# Side-chain swaps in an antibody against Csm2

The target was the CRISPR system Cms protein Csm2 from Epsilonproteobacteria.

Target sequence: MIVLNLKEDKELLNETAKEWAEKIKRTKKTQVRNFYDKVLELEEKIKKEDFDDVLPFIKMLNSKVAYAVNRRVASREFQEMIESCIKQIDTKEKFNTFKLFFEAVIGFYKGE

Starting antibody Fv, numbered sequentially along each chain: VH: EVKLQESGPSLVKPSQTLSLTCSVTGDSITRNSWSWIRQFPGNRLEYMGFVRSSGRTFYNPSLKSRISITRDTSKNQYYLDLNSVTTEDTAVYYCANRWLEYWGQGTTVTVSS VL: DIELTQSPATLSVTPGNSVSISCRASQSVEFKFFGALLFWYQQKSHESPRLLIKYASMLESGIPSRFSGSGSGTDFTLSINSVETEDLAVYFCQQNLPPPATFGGGTKLEIK

Here is the predicted structure of the unmutated complex.
């Protein structure tokens, strides 16, 4: 279970992220990185535009990961990670926490 | 299914305030962002503004201080007020969601003496 | 504001023939990983606009497959293959981020 709240999970950016890096190892690092690049573009958009105007595109990550799984370039565990996070994102603070978590997962990631 | 319906006067005199209501069914107005659009004679469409789920508004700079968009969450309605109208404000007025996926049927407003 | 220029202003077509409508944006409407923020609408006489195409090329649910969209950057095209008499309408392109949303001037499709 991923909780996008650093006060509720003090290990979110450490042990929790390390656990998820292992769980998603069947998705190649280049594919994981490609999704993180989408998160970086969303972050830049949120800086220019109102968060509520960008939120639909944040939620579009769910359809993009579902498509990647259907095309067998991403694992179900990666889809689970993305969807668990996206359903919690209703504020800019939650989005920023998601970005930090995703960055930490990439930092611990050891798959190919 | 989300449905929107405009209501209000069809004739407004110059210098008066045009006031319209949009009634929303099939969703709570506090869960989405809601907009007003108008279409002038000759088909030109103008996006007037919207109210966010937070209650914060955006108004097209072309309308500046003349426009106000408000809502009554207990009635599930939102409103357009356009001050100091002229004949150039004659148009069909639509309510729609912020992203223009769901439109009302439109109401024609004529500004004339 | 992003200016959208449509051409032609009017088309006349015999049923069964195909047409194309052009939309040019004053600046790029690309959202790199999420698609072009360019949309197409159909408006029949005495009706409100109806969404046809999302993100330049995604057909809206319930819209006939004879409608398609293409293009990127600043240049976009709506195509109608094998026009039917019920396609008599005005067609608009639209962008909706950044606000305010802006529309093309419209293209009136007439049936011979």
């Amino acid at each position: 279970m991923i909780v996008l709240n650093l006060k509720e999970d003090k290990e979110l950016l450490n042990e929790t992220a390390k656990e998820w890096a292992e769980k998603i190892k069947r998705t190649k690092k280049t594919q994981v990185r490609n999704f993180y690049d989408k998160v970086l573009e969303l972050e830049e958009k949120i800086k220019k535009e109102d968060f509520d105007d960008v939120l639909p595109f944040i939620k579009m990550l769910n359809s993009k990961v579902a498509y990647a799984v259907n095309r067998r370039v991403a694992s179900r565990e990666f889809q689970e990670m993305i969807e668990s996070c996206i359903k919690q994102i209703d504020t800019k603070e939650k989005f920023n926490t998601f970005k930090l978590f995703f960055e930490a997962v990439i930092g611990f990631y050891k798959g190919e | 299914e989300v449905k929107l319906q405009e209501s209000g006067p069809s004739l407004v005199k110059p210098s008066q305030t045009l006031s319209l209501t949009c009634s929303v069914t099939g969703d709570s107005i506090t869960r989405n962002s809601w907009s007003w659009i108008r279409q002038f004679p000759g088909n030109r469409l103008e996006y007037m503004g919207f109210v966010r789920s937070s209650g914060r508004t955006f108004y097209n700079p072309s309308l500046k201080s003349r426009i106000s968009i408000t809502r009554d969450t207990s009635k599930n309605q939102y409103y357009l007020d356009l001050n100091s109208v002229t004949t150039e404000d004659t148009a069909v007025y639509y309510c729609a969601n912020r992203w223009l996926e769901y439109w009302g049927q439109g109401t024609t407003v004529t500004v004339s003496s | 504001d992003i200016e959208l220029t449509q051409s032609p202003a009017t088309l006349s077509v015999t049923p069964g023939n195909s047409v194309s409508i052009s939309c040019r944006a004053s600046q790029s409407v690309e959202f790199k990983f999420f698609g072009a923020l360019l949309f197409w609408y159909q408006q029949k006489s005495h009706e409100s606009p109806r969404l046809l195409i999302k993100y330049a090329s995604m057909l809206e649910s319930g819209i006939p497959s004879r409608f398609s969209g293409s293009g990127s950057g600043t240049d976009f095209t709506l195509s109608i293959n094998s026009v039917e008499t019920e396609d008599l309408a005005v067609y608009f392109c639209q962008q909706n981020l950044p606000p305010p949303a802006t529309f093309g001037g419209g293209t009136k499709l007439e049936i011979k």

All structures and binding outcomes described here were computed, not measured.

Trial 1. Phenylalanine in place of light Leu97 gave a design expected to be a weaker binder than the starting antibody, which served as the reference. In CDR-L3, the leucine had packed against target Lys45, Glu49 and Asp53. The variant could not be placed reliably on the target, so its contacts were unknown, but a rigid ring may have fitted this spot poorly.

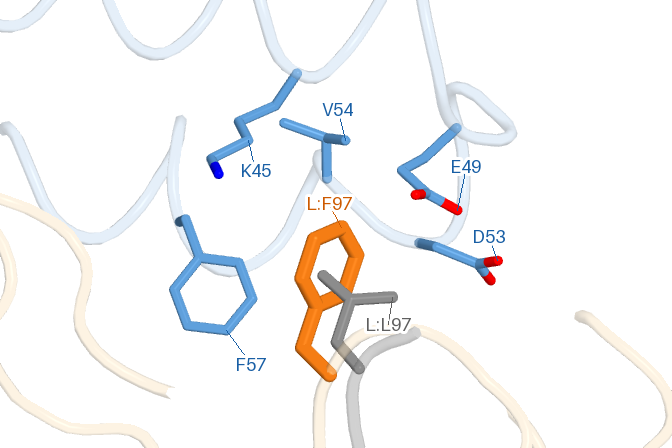
Phenylalanine in place of light Leu97 near target Lys45, Glu49 and Asp53, with the old side chain gray, the new one orange and target residues blue. Dashes in these pictures mark polar contacts in a single prediction; the text follows the consensus of the predictions, so the two can differ.

Trial 2. This trial combined lysine in place of heavy Arg52, glutamate in place of light Lys32, tyrosine in place of light Leu97 and alanine in place of light Pro99. The prediction was for a weaker binder. Heavy Arg52 had formed salt bridges with target Asp50 and Asp53, and light Lys32 a backbone hydrogen bond to target Glu41. Glutamate might have repelled that acid, but with four swaps and no dependable model of the complex, the cause stayed open.

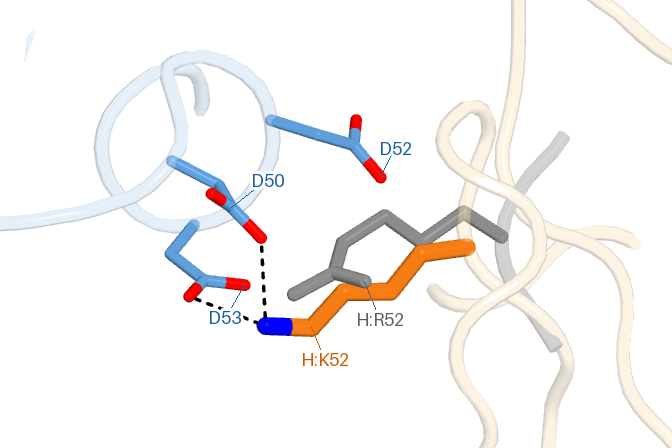
Lysine in place of heavy Arg52, beside target Asp50, Asp52 and Asp53.

Trial 3. With tyrosine in place of heavy Arg52 and serine in place of light Phe33, the antibody was expected to be a weaker binder. The phenylalanine, in CDR-L1, had lain against target Asp37, Lys38 and Glu41. Serine would cover much less of that surface, and tyrosine lacks arginine's charge. The binding arrangement was uncertain, and either swap could have been responsible.

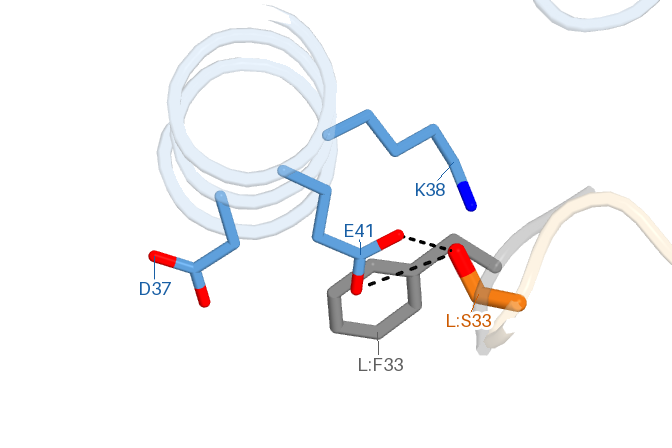
Serine in place of light Phe33, beside target Asp37, Lys38 and Glu41.

Trial 4. Aspartate in place of light Pro99 was predicted to make a weaker binder. The proline had only grazed target Glu49 and Asp53. No trustworthy complex emerged, but a negative charge next to two acids was a plausible source of repulsion.

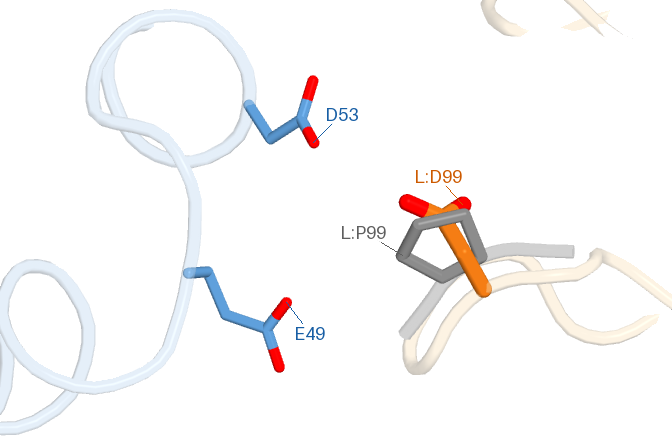
Aspartate in place of light Pro99, overlaid on the reference pose near target Glu49 and Asp53.

Trial 5. Threonine in place of heavy Arg98 came with three light swaps: leucine in place of Lys32, tryptophan in place of Leu97 and isoleucine in place of Pro98. A far weaker binder was expected. Threonine could not reproduce the salt bridge from heavy Arg98, in CDR-H3, to target Asp53, and light position 97 again carried a bulky ring. Both were possible causes, though the model was too uncertain to show the new contacts.

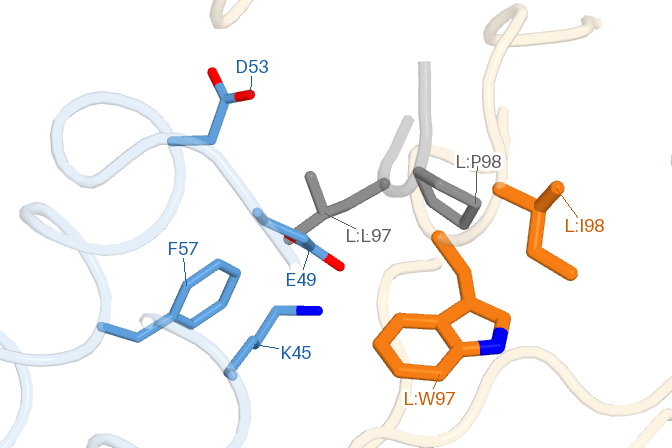
Tryptophan in place of light Leu97 and isoleucine in place of light Pro98, near target Lys45, Glu49, Asp53 and Phe57.

Trial 6. Proline in place of heavy Arg56 was joined, on the light chain, by tyrosine in place of Phe33, methionine in place of Leu37 and phenylalanine in place of Leu97. This design was expected to be a weaker binder and had no well-defined position on the target. Proline removed the charge that had paired with target Asp50, and light Leu37 had packed on target Phe57. Light Phe97 had already been unfavorable alone, so little could be concluded about the other swaps.

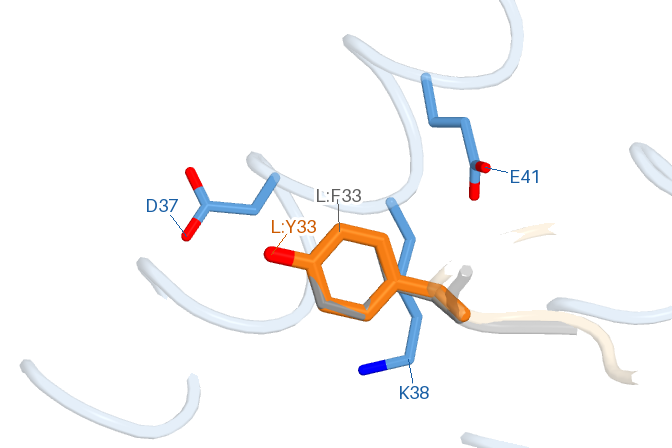
Tyrosine in place of light Phe33, beside target Asp37, Lys38 and Glu41.

Trial 7. Tyrosine in place of heavy Arg52, this time alone, was expected to yield a stronger binder and became the reference. This CDR-H2 position gave up its salt bridges to target Asp50 and Asp53. Instead, the ring rested on target Asp52 and Asp53 and hydrogen-bonded to the latter, while light Leu97 lost contact with target Lys45. Packing plus a hydrogen bond apparently outweighed the charge pairs. The result also pointed to light Ser33 as the liability in trial 3.

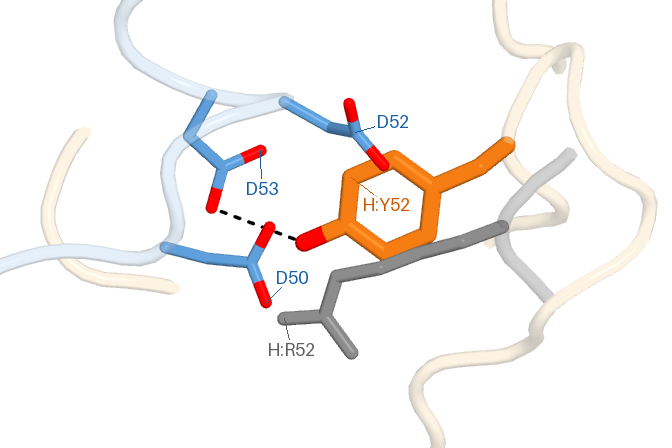
Tyrosine in place of heavy Arg52, beside target Asp50, Asp52 and Asp53.

Trial 8. The light chain received tyrosine in place of Phe31, aspartate in place of Phe33, isoleucine in place of Ser57 and glutamate in place of Met58. The result was predicted to be a stronger binder, and all four swaps entered the reference. Light Asp33 traded aromatic packing for a salt bridge with target Lys38, despite lying close to the like charge of target Glu41. Light Tyr31 kept its contacts with target Lys45 and Phe57 but lost Glu41 and Leu42. In CDR-L2, light Glu58 gained a hydrogen bond to target Ser63, while light Ile57 made no lasting contact. The antibody also shifted: heavy Ser33 and Ser53 gained hydrogen bonds to target Asp52, and some other contacts were lost. The new polar pairings may have helped, but no single swap could be credited.

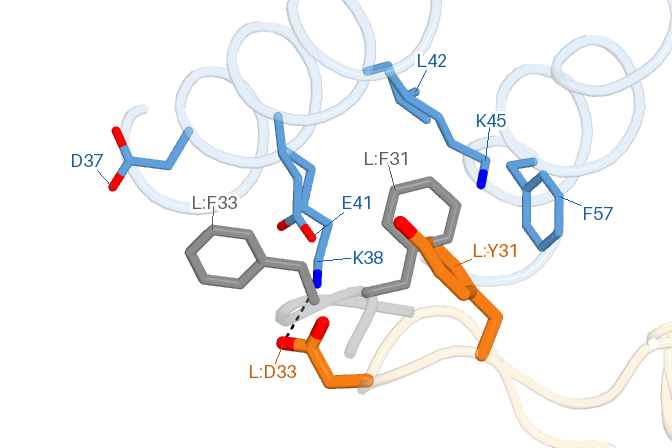
Aspartate in place of light Phe33 and tyrosine in place of light Phe31, near target Lys38, Glu41, Lys45 and Phe57.

Trial 9. Threonine in place of light Glu30 and lysine in place of light Pro98 produced what was expected to be a stronger binder, which became the reference. Neither position touched the target consistently before or after, so contacts did not explain the gain. The added net positive charge may have suited the target's acidic patch.

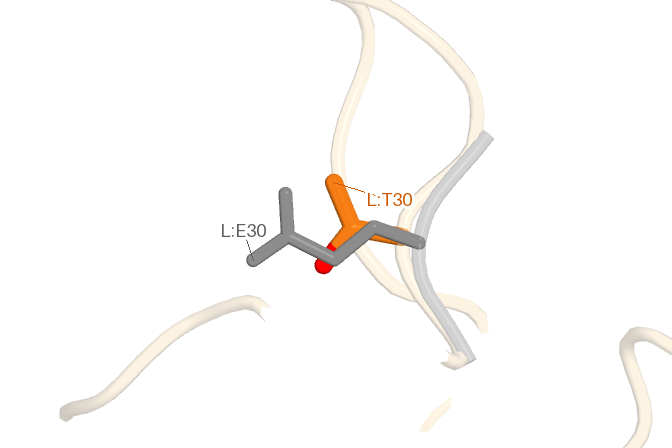
Threonine in place of light Glu30, with no target residue close enough to be drawn.

Trial 10. Glycine in place of heavy Ser53, with threonine in place of light Leu37, was expected to give a much weaker binder. The serine had hydrogen-bonded to target Asp52, and the leucine had covered target Pro56, Phe57 and Met60. Glycine has no hydroxyl, and threonine is small and polar for such a hydrophobic patch. Either loss could have mattered, and no reliable complex was obtained.

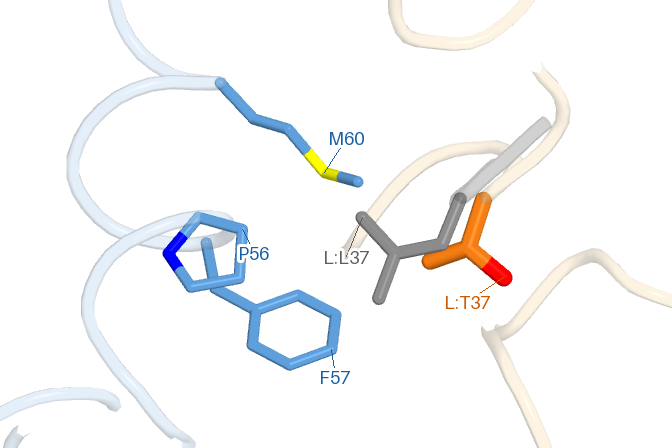
Threonine in place of light Leu37, overlaid on the reference pose near target Pro56, Phe57 and Met60.

Trial 11. Valine in place of heavy Arg98 left a design predicted to be a far weaker binder. The arginine had both packed on target Asp53 and formed a salt bridge with it. Although the variant's placement was unresolved, short, uncharged valine could not supply that bridge. This single swap suggested that the position needed reach and positive charge, consistent with trial 5.

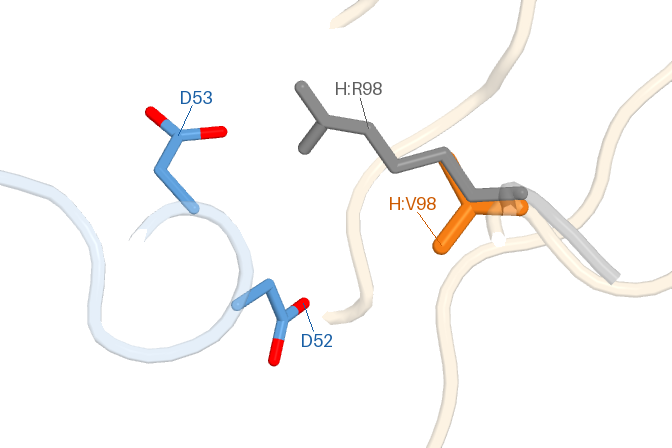
Valine in place of heavy Arg98, overlaid on the reference pose near target Asp52 and Asp53.

Trial 12. Tryptophan in place of heavy Arg56 accompanied three light swaps: tyrosine in place of Phe34, phenylalanine in place of Leu37 and leucine in place of Tyr55. The expected outcome was a much weaker binder, with no convincing fit to the target. Tryptophan removed the charge facing target Asp50. The three light residues had together covered target Leu42, Phe57, Met60 and their neighbors, so reshaping them all may have spoiled the packing.

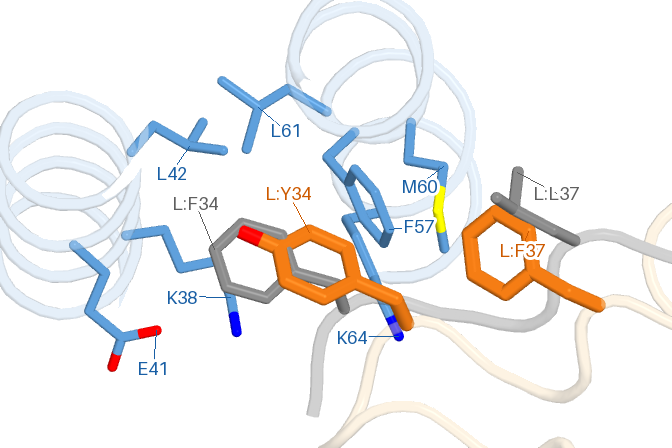
Tyrosine in place of light Phe34 and phenylalanine in place of light Leu37, near target Leu42, Phe57 and Met60.

Trial 13. With lysine in place of heavy Ser33, a weaker binder was expected. The CDR-H1 serine had hydrogen-bonded to target Asp52, whereas lysine formed salt bridges with Asp50, Asp52 and Asp53. However, heavy Tyr52 lost its packing on target Asp53, and heavy Ser53 lost its hydrogen bonds to target Asp52. The long side chain seemed to disrupt its neighbors at a cost that the new salt bridges did not repay.

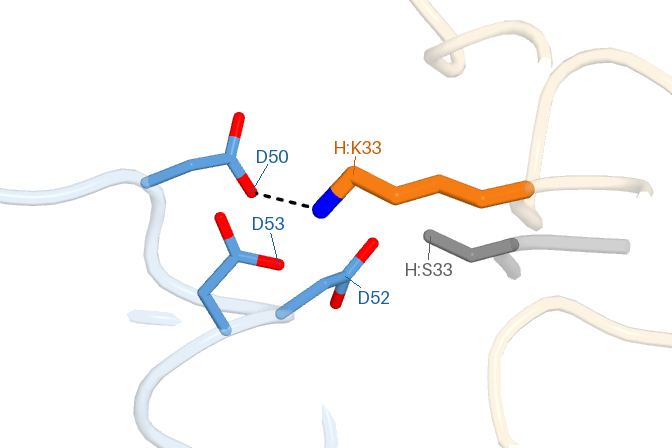
Lysine in place of heavy Ser33, beside target Asp50, Asp52 and Asp53.

Trial 14. This trial put methionine in place of heavy Arg31, lysine in place of heavy Arg98, valine in place of light Tyr31 and tyrosine in place of light Phe34. It was predicted to give a weaker binder. Heavy Met31 lost the salt bridge to target Asp90, while heavy Lys98 kept the bridge to target Asp53 without the packing. Light Val31 still touched target Phe57 but no longer Lys45. Light Tyr34 gained a hydrogen bond to target Glu41, yet light Lys32 and Asp33 lost their salt bridges to target Glu41 and Lys38. These losses probably outweighed the gain.

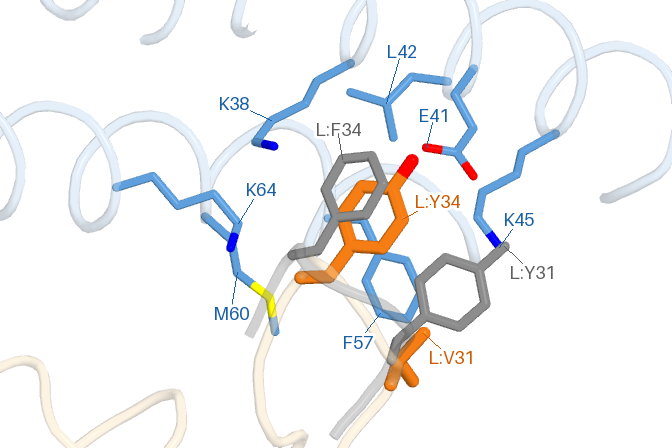
Tyrosine in place of light Phe34 and valine in place of light Tyr31, near target Glu41, Leu42, Lys45 and Phe57.

Trial 15. Lysine in place of light Pro99 was expected to make a stronger binder and became the reference. The proline had held no persistent contact, whereas lysine reached target Asp53 and formed a salt bridge. Light Tyr55 gained packing on target Pro56, while light Glu58 and Leu97 lost contacts with target Ser63 and Phe57, respectively. Together with the aspartate of trial 4, this suggested a preference for positive charge here.

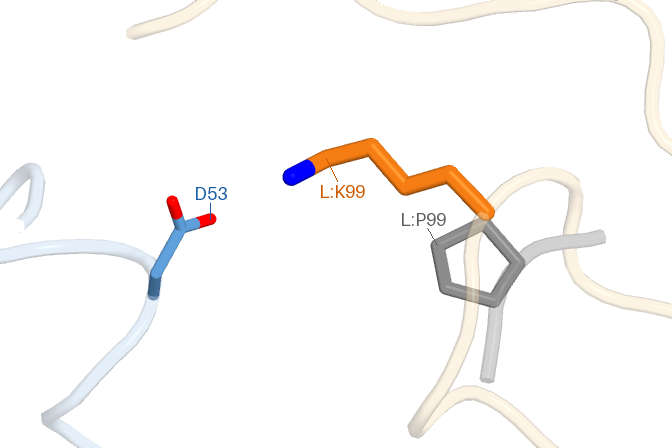
Lysine in place of light Pro99, beside target Asp53.

The design from trial 15 was the best overall and was expected to be a far stronger binder than the starting antibody, with a confidently modelled interface. It carried heavy Tyr52 and light Thr30, Tyr31, Asp33, Ile57, Glu58, Lys98 and Lys99.

Final sequence: VH: EVKLQESGPSLVKPSQTLSLTCSVTGDSITRNSWSWIRQFPGNRLEYMGFVYSSGRTFYNPSLKSRISITRDTSKNQYYLDLNSVTTEDTAVYYCANRWLEYWGQGTTVTVSS VL: DIELTQSPATLSVTPGNSVSISCRASQSVTYKDFGALLFWYQQKSHESPRLLIKYAIELESGIPSRFSGSGSGTDFTLSINSVETEDLAVYFCQQNLKKPATFGGGTKLEIK

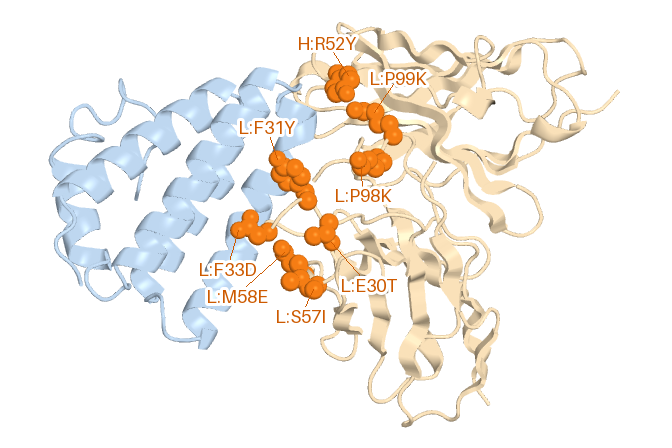
The final complex, with the target pale blue, the antibody pale orange and side chains that differ from the start as orange spheres.

The predictions favored a mixture of side chains around target Asp50, Asp52 and Asp53: positive charges at heavy 56, heavy 98 and light 99, tyrosine at heavy 52, and small hydrogen-bonding serines at heavy 33 and 53. Target Leu42, Pro56, Phe57 and Met60 were covered by the aromatic and hydrophobic light Tyr31, Phe34, Leu37 and Tyr55. Heavy Arg31, light Lys32 and light Asp33 supplied opposite charges for target Asp90, Glu41 and Lys38, respectively, although their individual value was not isolated.

The predictions disfavored a short, neutral side chain at heavy 98, an acid at light 99, an aromatic ring at light 97 and lysine at heavy 33. Added positive charge appeared most useful where it reached a target acid while leaving the neighboring hydrogen bonds around target Asp52 intact.